# Fitting a minibinder to an aminotransferase surface

The surface covered by this 80-residue minibinder ran across helices, strands and loops of acetylornithine/succinyldiaminopimelate aminotransferase from Gammaproteobacteria. It offered hydrophobic side chains, several charged ones, and backbone groups available for hydrogen bonding. All structures and binding outcomes described here were computed, not measured.

Target sequence: MAKRHDLFREHLEAINRKHGVFKEVRGMGLLIGAEMHPEYEGRAKDILPLAIEEGLMALVAGPNVLRMAPSLVIPEADIAEGMARLERAVARLVADQ

Starting binder: MPGLRKVFNSMSEEEQKEVIKRVLQVFGVSADTAEEIAKAINSFAKKHNIIKFVPPQSYEDVLQVLEQLKHKRELIERNQ

The two are predicted to dock like this:
């Protein structure tokens, strides 16, 4: 089993339990996609400027799906730090809603 | 090598540069210009401690990267 895939998924699910911004976290071949909840439809792209302000670069697939690559060689500590940065960006998105 | 902490995508800096360069060249950017752009992206990310969660895989992805870095640079300049 790909441990990195599980770590990314676990972090994203934790963010979602706290903030409720994702409808679904799913595999996309070698990537993971986090699809926005209908209340945030079209707002995945709005996470990108907030995330880069926190020091995290991510990408989207269209305006509604945040993309990440769990097969990337990243120390687990950097996965955790990147996800903390993502959560801060998500919290700012929620506060702006 | 264990115990080093570094901010990176899963690819080495050289591998990341080559992906960006290859994508740009497919869309008609000269090899020299593509090399300069790829180096600048990686240098900026390293300098400013930016964690990358996905490498760009298309021209559209590179544009998303460039827009994000422009945004970050503008914020840094406001704090000068």
């Amino acid at each position: 089993m790909a441990k990195r895939h599980d770590l990314f998924r676990e972090h994203l699910e934790a963010i979602n339990r706290k903030h409720g911004v994702f409808k679904e976290v799913r595999g996309m071949g070698l990537l993971i996609g986090a699809e926005m909840h209908p209340e945030y439809e079209g707002r995945a792209k709005d996470i990108l400027p907030l995330a880069i302000e926190e020091g995290l670069m991510a990408l989207v697939a269209g305006p509604n799906v945040l993309r990440m690559a769990p097969s990337l060689v990243i120390p687990e500590a950097d996965i955790a730090e990147g996800m903390a940065r993502l959560e801060r960006a998500v919290a700012r998105l929620v506060a702006d809603q | 090598m264990p115990g080093l902490r570094k901010v990176f995508n899963s690819m080495s800096e050289e591998e990341q540069k080559e992906v960006i360069k290859r994508v740009l060249q497919v869309f008609g950017v000269s090899a020299d210009t593509a090399e300069e752009i790829a180096k600048a992206i990686n240098s900026f990310a390293k300098k400013h401690n930016i964690i990358k969660f996905v490498p760009p895989q298309s021209y559209e992805d590179v544009l998303q990267v460039l827009e994000q870095l422009k945004h970050k640079r503008e914020l840094i300049e406001r704090n000068q």

At the start, the binder met the target through a loop and its fourth helix. In the loop, I51 and F53 formed backbone hydrogen bonds with the target, while the F53 ring sat among target residues F8, L56, M68, I79, G82 and M83. The helix, from D61 to L75, lay against target residues including I52, E53, M57 and L59.

Each trial made one or two replacements in the parent sequence, meaning the best design up to that point, and was judged against it.

## The first helix and the loop near target R67

In trial 1, the N9K variant, modelled in complex with the target, was seemingly no different as a binder. N9, in the binder's first helix, had only grazed target L72 and V73, and the lysine brushed target L30, S71 and L72 just as lightly. Neither side chain appeared engaged enough to matter, and N9 stayed.

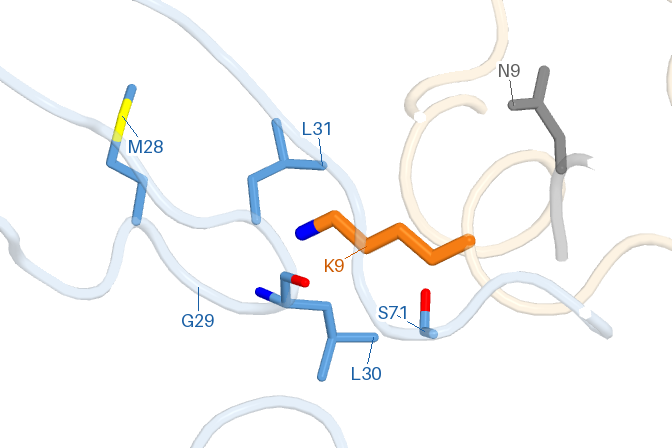
N9K near target M28, G29, L30, L31 and S71, with the old binder laid onto the new pose, the old side chain gray, the new one orange and target residues blue. The close-ups each come from a single predicted structure, whose polar contacts are dashed; the discussion ignores those that don't recur across predictions.

The bottom line on Q57E, in trial 2, was that predicted binding was unaffected. The binder's loop glutamine had skimmed target L31 and R67, whereas the negatively charged glutamate formed a salt bridge with that arginine. Such a pair may only repay the cost of pulling both charges away from water. The replacement was not kept.

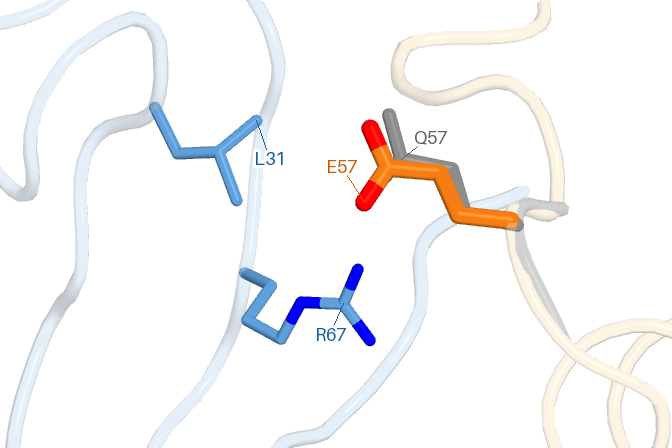
Q57E beside target L31 and R67.

## The middle of the loop and its supporting contacts

When the binder took on F53M+Q68T in trial 3, the predicted result was a loss of binding. Methionine kept some of the ring's contacts but lost target I79 and M83, along with the backbone hydrogen bond to target A69. In the fourth helix, threonine still met target I52 but gave up the glutamine's contact with L48 and its bond to the A58 backbone. Either replacement could have been responsible, and both were dropped.

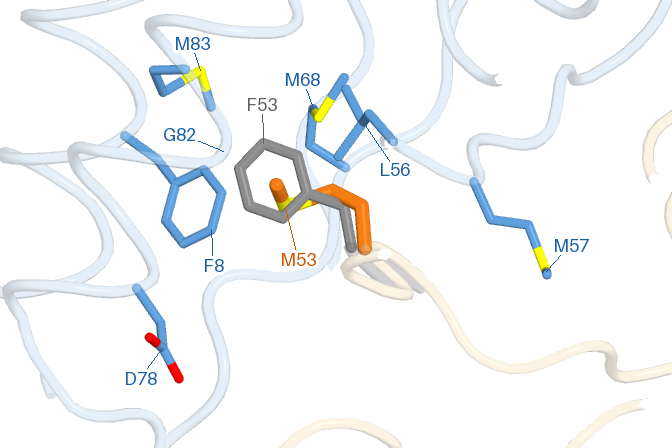
F53M among target F8, L56, M57, M68, D78, G82 and M83.

The K52S variant of trial 4, modelled with the target, appeared to be a stronger binder. Lysine and serine both rested against target M57, and the binder's V54 lost contact with target M68 and A69, so the contacts did not explain the gain. A small side chain may simply have been easier to accommodate in this loop. K52S entered the parent sequence.

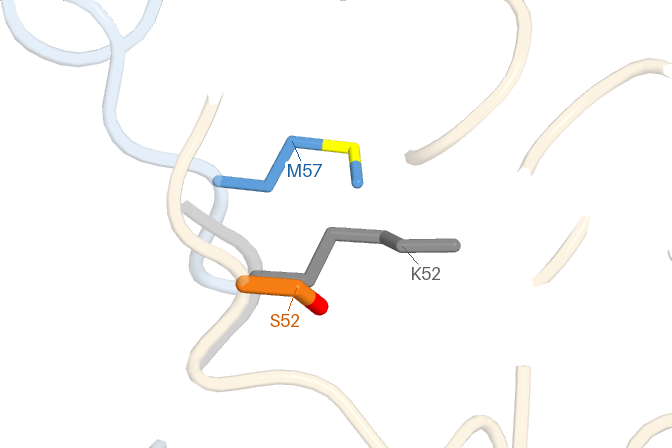
K52S next to target M57.

For F53R+Q64S, trial 5 came down to far poorer predicted binding. In the parent sequence, F53 filled a hydrophobic pocket that now also included target I74. Arginine lost that packing and both backbone hydrogen bonds, merely brushing target M57, plausibly because a charge is costly to bury. Serine also lost the bond from binder Q64 to the target's V60 backbone and only grazed target L48 and L59. The two effects could not be separated, and neither replacement was kept.

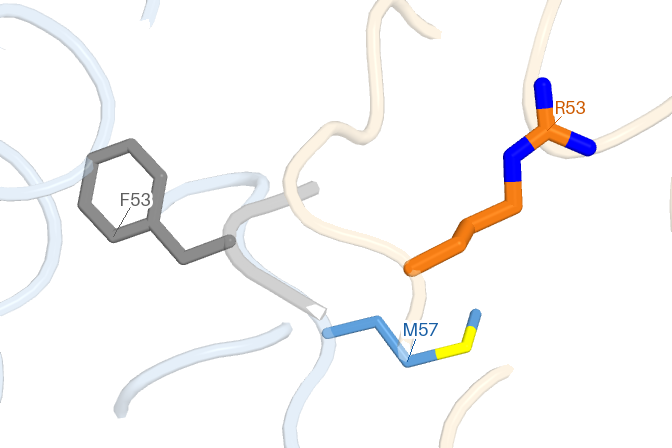
F53R near target M57, with the old binder laid onto the new pose.

Giving the binder Q57E again, in trial 6, resulted in a large loss of predicted binding. This time the glutamate formed no salt bridge and, like the glutamine, only skimmed target L31 and R67, which left the size of the loss unexplained. The parent sequence differed from that of trial 2 by K52S alone, a warning that an outcome need not transfer between close relatives. Q57 remained.

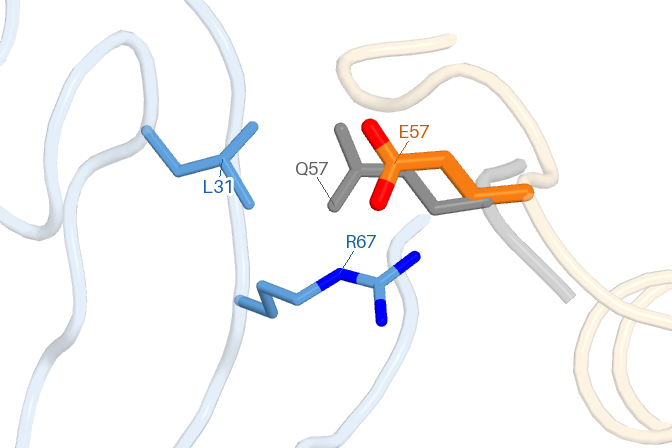
Q57E with target L31 and R67 alongside.

Modelled on the target in trial 7, the F53Y variant looked like a much weaker binder. Tyrosine preserved the backbone bonds to target M57 and A69 and added hydrogen bonds to the backbone of target D78, I79 and M83, but lost packing against I74 and I79. This lone replacement suggested that the pocket accommodated an extra hydroxyl poorly, even with bonding partners available. F53 was retained.

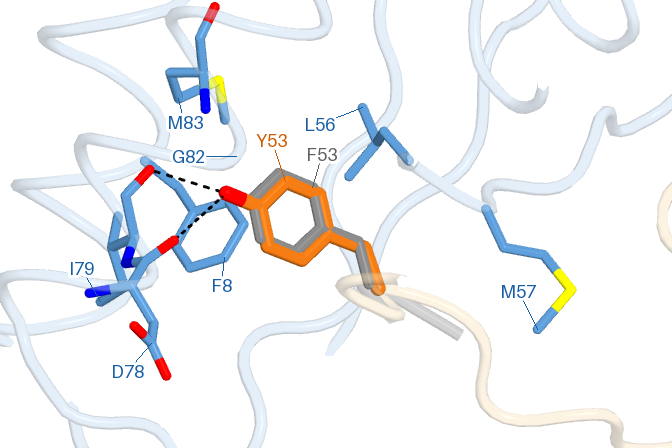
F53Y among target F8, L56, M57, D78, I79, G82 and M83.

The upshot of S52R+F53Y in trial 8 was poorer predicted binding. Arginine lay against target M57 as serine had. Tyrosine again bonded to the backbone of target D78 and I79, but the backbone pairing with target M57 and A69 disappeared. The loss was milder than with tyrosine alone, for no reason evident in the contacts, and the pair was discarded.

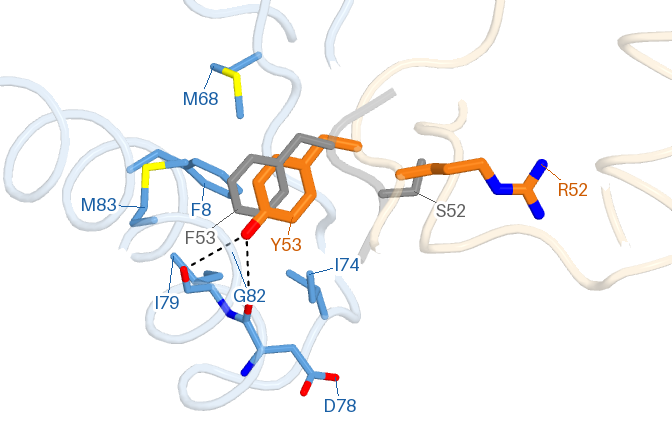
S52R+F53Y with target F8, M68, I74, D78, I79, G82 and M83.

With S52I+F53M in trial 9, the computed result was a large loss of binding. Isoleucine maintained the contact with target M57, while methionine lost target I74, I79 and M83 and the backbone bond to A69. As in trial 3, a flexible chain seemed to fill the pocket less fully than a ring, although removing the binder's serine may also have hurt. Neither replacement went forward.

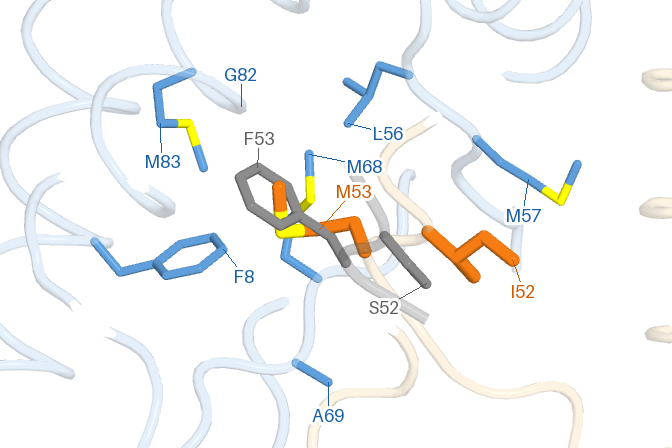
S52I+F53M with target F8, L56, M57, M68, A69, G82 and M83.

The F53I+Q64N variant, modelled in trial 10, was seemingly a weaker binder. Isoleucine kept both backbone bonds and reached target A58, but no longer met target I74, I79 or G82. Asparagine, one carbon shorter than glutamine, stayed against target L59 without bonding to the V60 backbone. Shorter reach at either position could have explained the loss, and the parent sequence stood.

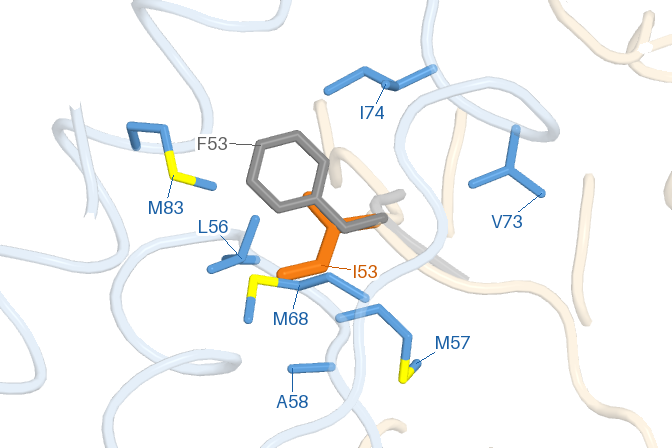
F53I among target L56, M57, A58, M68, V73, I74 and M83.

## The helix and loop around target L56 and M57

The verdict on L69R in trial 11 was far poorer predicted binding. L69, in the binder's fourth helix, had rested against target M57, a natural pairing of hydrophobic side chains. The variant could not be placed reliably on the target, so its contacts were unknown. A charge may have been unwelcome beside the methionine, and the leucine stayed.

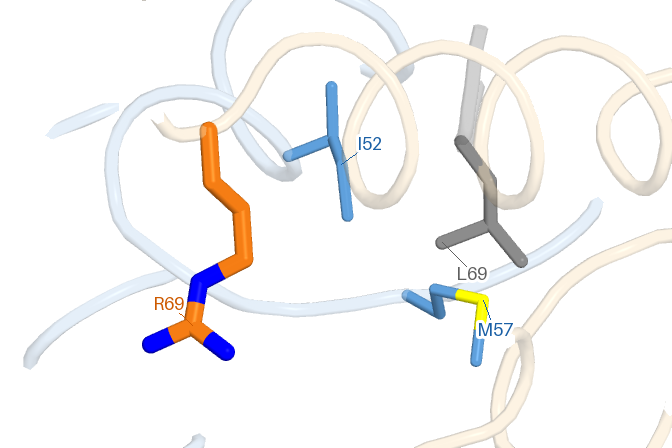
L69R near target I52 and M57, with the variant laid onto the earlier design's pose.

When the binder took on I51W in trial 12, predicted binding fell sharply. The loop isoleucine had nestled against target L56, E81, G82 and R85. Tryptophan kept the backbone bonds to target G55 and M57 but traded L56 and G82 for D78, and binder F53 lost its own bond to target M57. The bulky ring probably could not sit in the same recess, and it was not adopted.

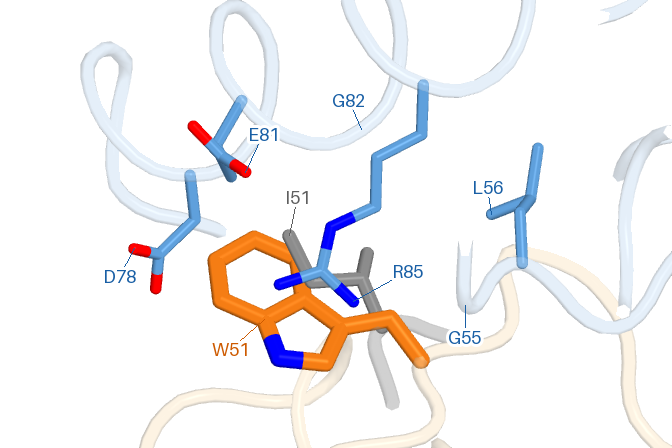
I51W among target G55, L56, D78, E81, G82 and R85.

The bottom line on F53S+D61V, in trial 13, was poorer computed binding. Serine preserved the backbone pairing but packed only against target M68 and P70, leaving most of the pocket unfilled. In the fourth helix, valine kept the aspartate's contact with target L59 and lost its salt bridge to R67. This trial could not divide the cost between them, and both were set aside.

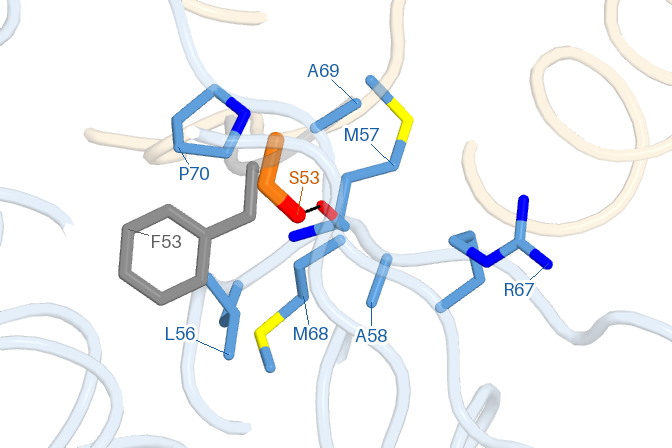
F53S with target L56, M57, A58, R67, M68, A69 and P70.

In the modelled complex of trial 14, the I51L variant appeared to be a much weaker binder. Leucine held the backbone bonds and the contacts with target E81 and R85 but, like tryptophan, lost L56 and G82. Binder F53 again lost its bond to target M57, as well as its contact with I74. Since leucine and isoleucine are the same size, the site apparently depended on shape, including where the side chain branched. I51 stayed.

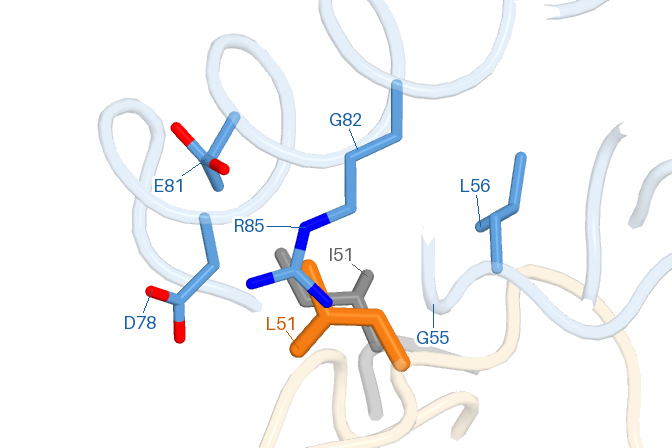
I51L among target G55, L56, D78, E81, G82 and R85.

## The second and third helices

Adding K21R+A45N in trial 15 brought an improvement in predicted binding. Position 21, in the binder's second helix, made no lasting target contact as either lysine or arginine. Position 45, in the third helix, went from no lasting contact to a light touch on target M57. These contacts did not account for the gain, and neither replacement could be credited alone. Both joined the parent sequence.

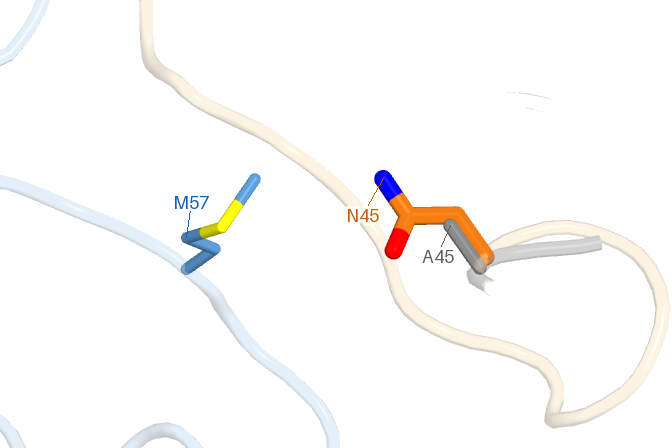
A45N near target M57.

## Along the loop and into the fourth helix

The P55Q variant of trial 16, modelled with the target, was seemingly a stronger binder. The loop proline had leaned on target L31 and A69. Glutamine gave up the first contact, kept the second and added a hydrogen bond to the target's P70 backbone. That bond may have helped, as may releasing the loop from proline's rigid ring. P55Q was carried forward.

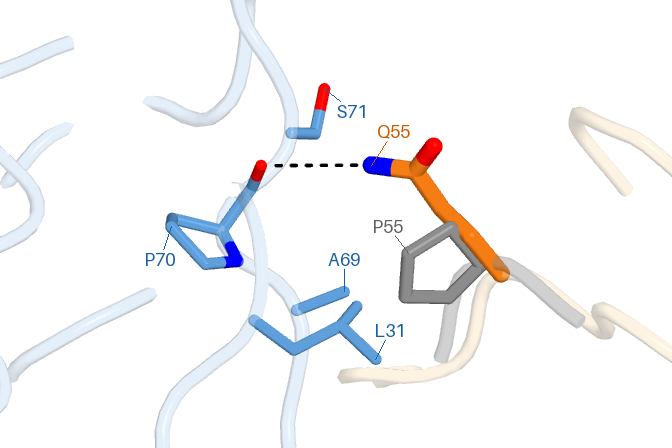
P55Q beside target L31, A69, P70 and S71.

For I50S, trial 17 came down to poorer predicted binding. The loop isoleucine had covered target I52 and G55, whereas serine reached only G55. Losing the hydrophobic contact between the two isoleucines was a likely cause, and the parent sequence kept I50.

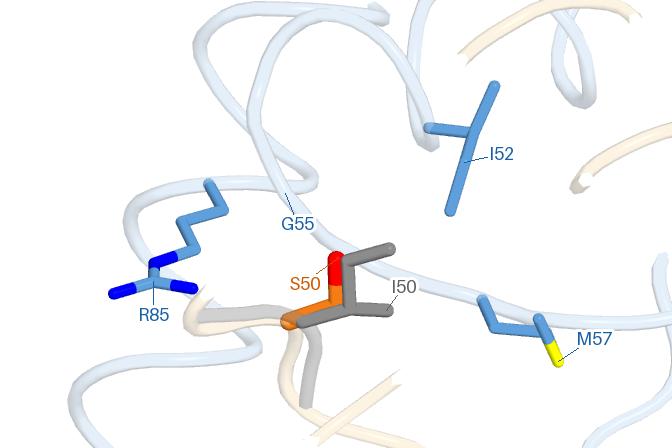
I50S with target I52, G55, M57 and R85.

Giving the binder D61M in trial 18 produced essentially no change in predicted binding. Methionine still lay against target L59 but could not form the salt bridge to R67. Elsewhere, binder Q55 rearranged its contacts and binder H71 regained target I52. The salt bridge therefore seemed dispensable, or else these shifts offset its loss. D61 was retained.

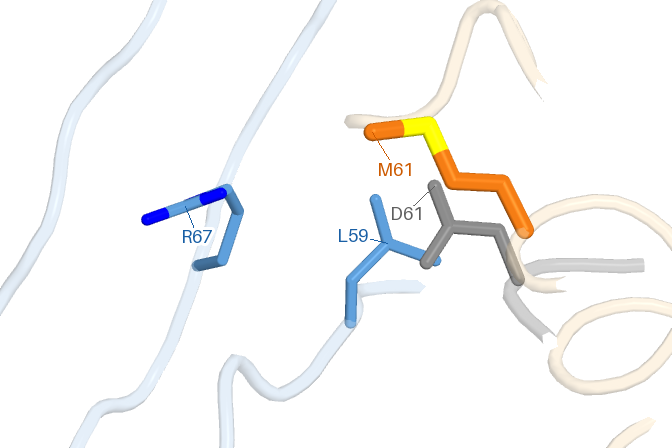
D61M beside target L59 and R67.

Modelled in complex in trial 19, the S52F variant looked like a weaker binder. Serine by now only grazed target M57, and phenylalanine did no more than brush M57 and P70. The loss came despite new backbone bonds from binder V54 and Q55 to target A69, so the contacts offered no clear cause. The ring may have added bulk with little to pack against, and S52 stayed.

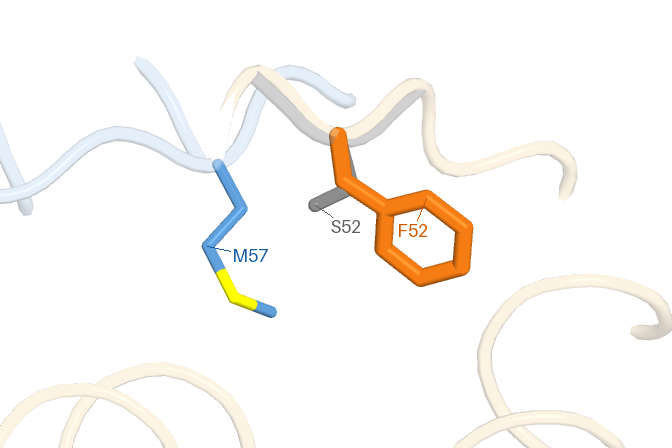
S52F next to target M57.

## The whole interface

The best design carried K21R+A45N+K52S+P55Q. It was predicted to bind far better than the starting binder, and its interface was modelled with confidence.

Final binder: MPGLRKVFNSMSEEEQKEVIRRVLQVFGVSADTAEEIAKAINSFNKKHNIISFVQPQSYEDVLQVLEQLKHKRELIERNQ

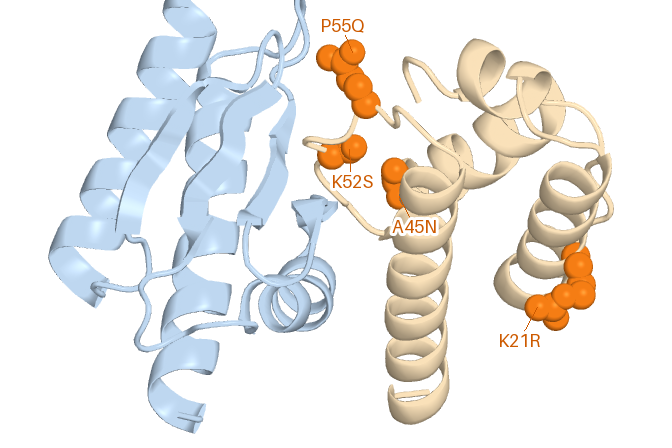
The whole final complex, with the target pale blue, the binder pale orange and the side chains that differ from the start as orange spheres.

The predictions favored a binder loop that paired its backbone with target G55, M57 and A69 while presenting closely fitting hydrophobic side chains. At binder position 53, that meant phenylalanine in the pocket lined by target F8, L56, M68, I74, I79, G82 and M83. Every variant without it fared worse, although only tyrosine was tested alone. Binder position 51 called for isoleucine over leucine or tryptophan, and position 50 for isoleucine over serine.

Around those anchors, the predictions favored a small serine at binder position 52 and a glutamine at 55 that could bond to the target backbone, along with R21 and N45 as a pair. In the fourth helix, they favored leucine at 69 against target M57, while position 61 accepted aspartate or methionine. Binder Q64 and Q68 both reached the target backbone and seemed worth preserving, though neither was replaced on its own.

The choices to avoid, as far as predicted binding went, were reshaping the side chains at binder positions 51 and 53, shrinking 50 to serine, adding bulk at 52, placing arginine at 69, and putting glutamate at 57 once S52 was present.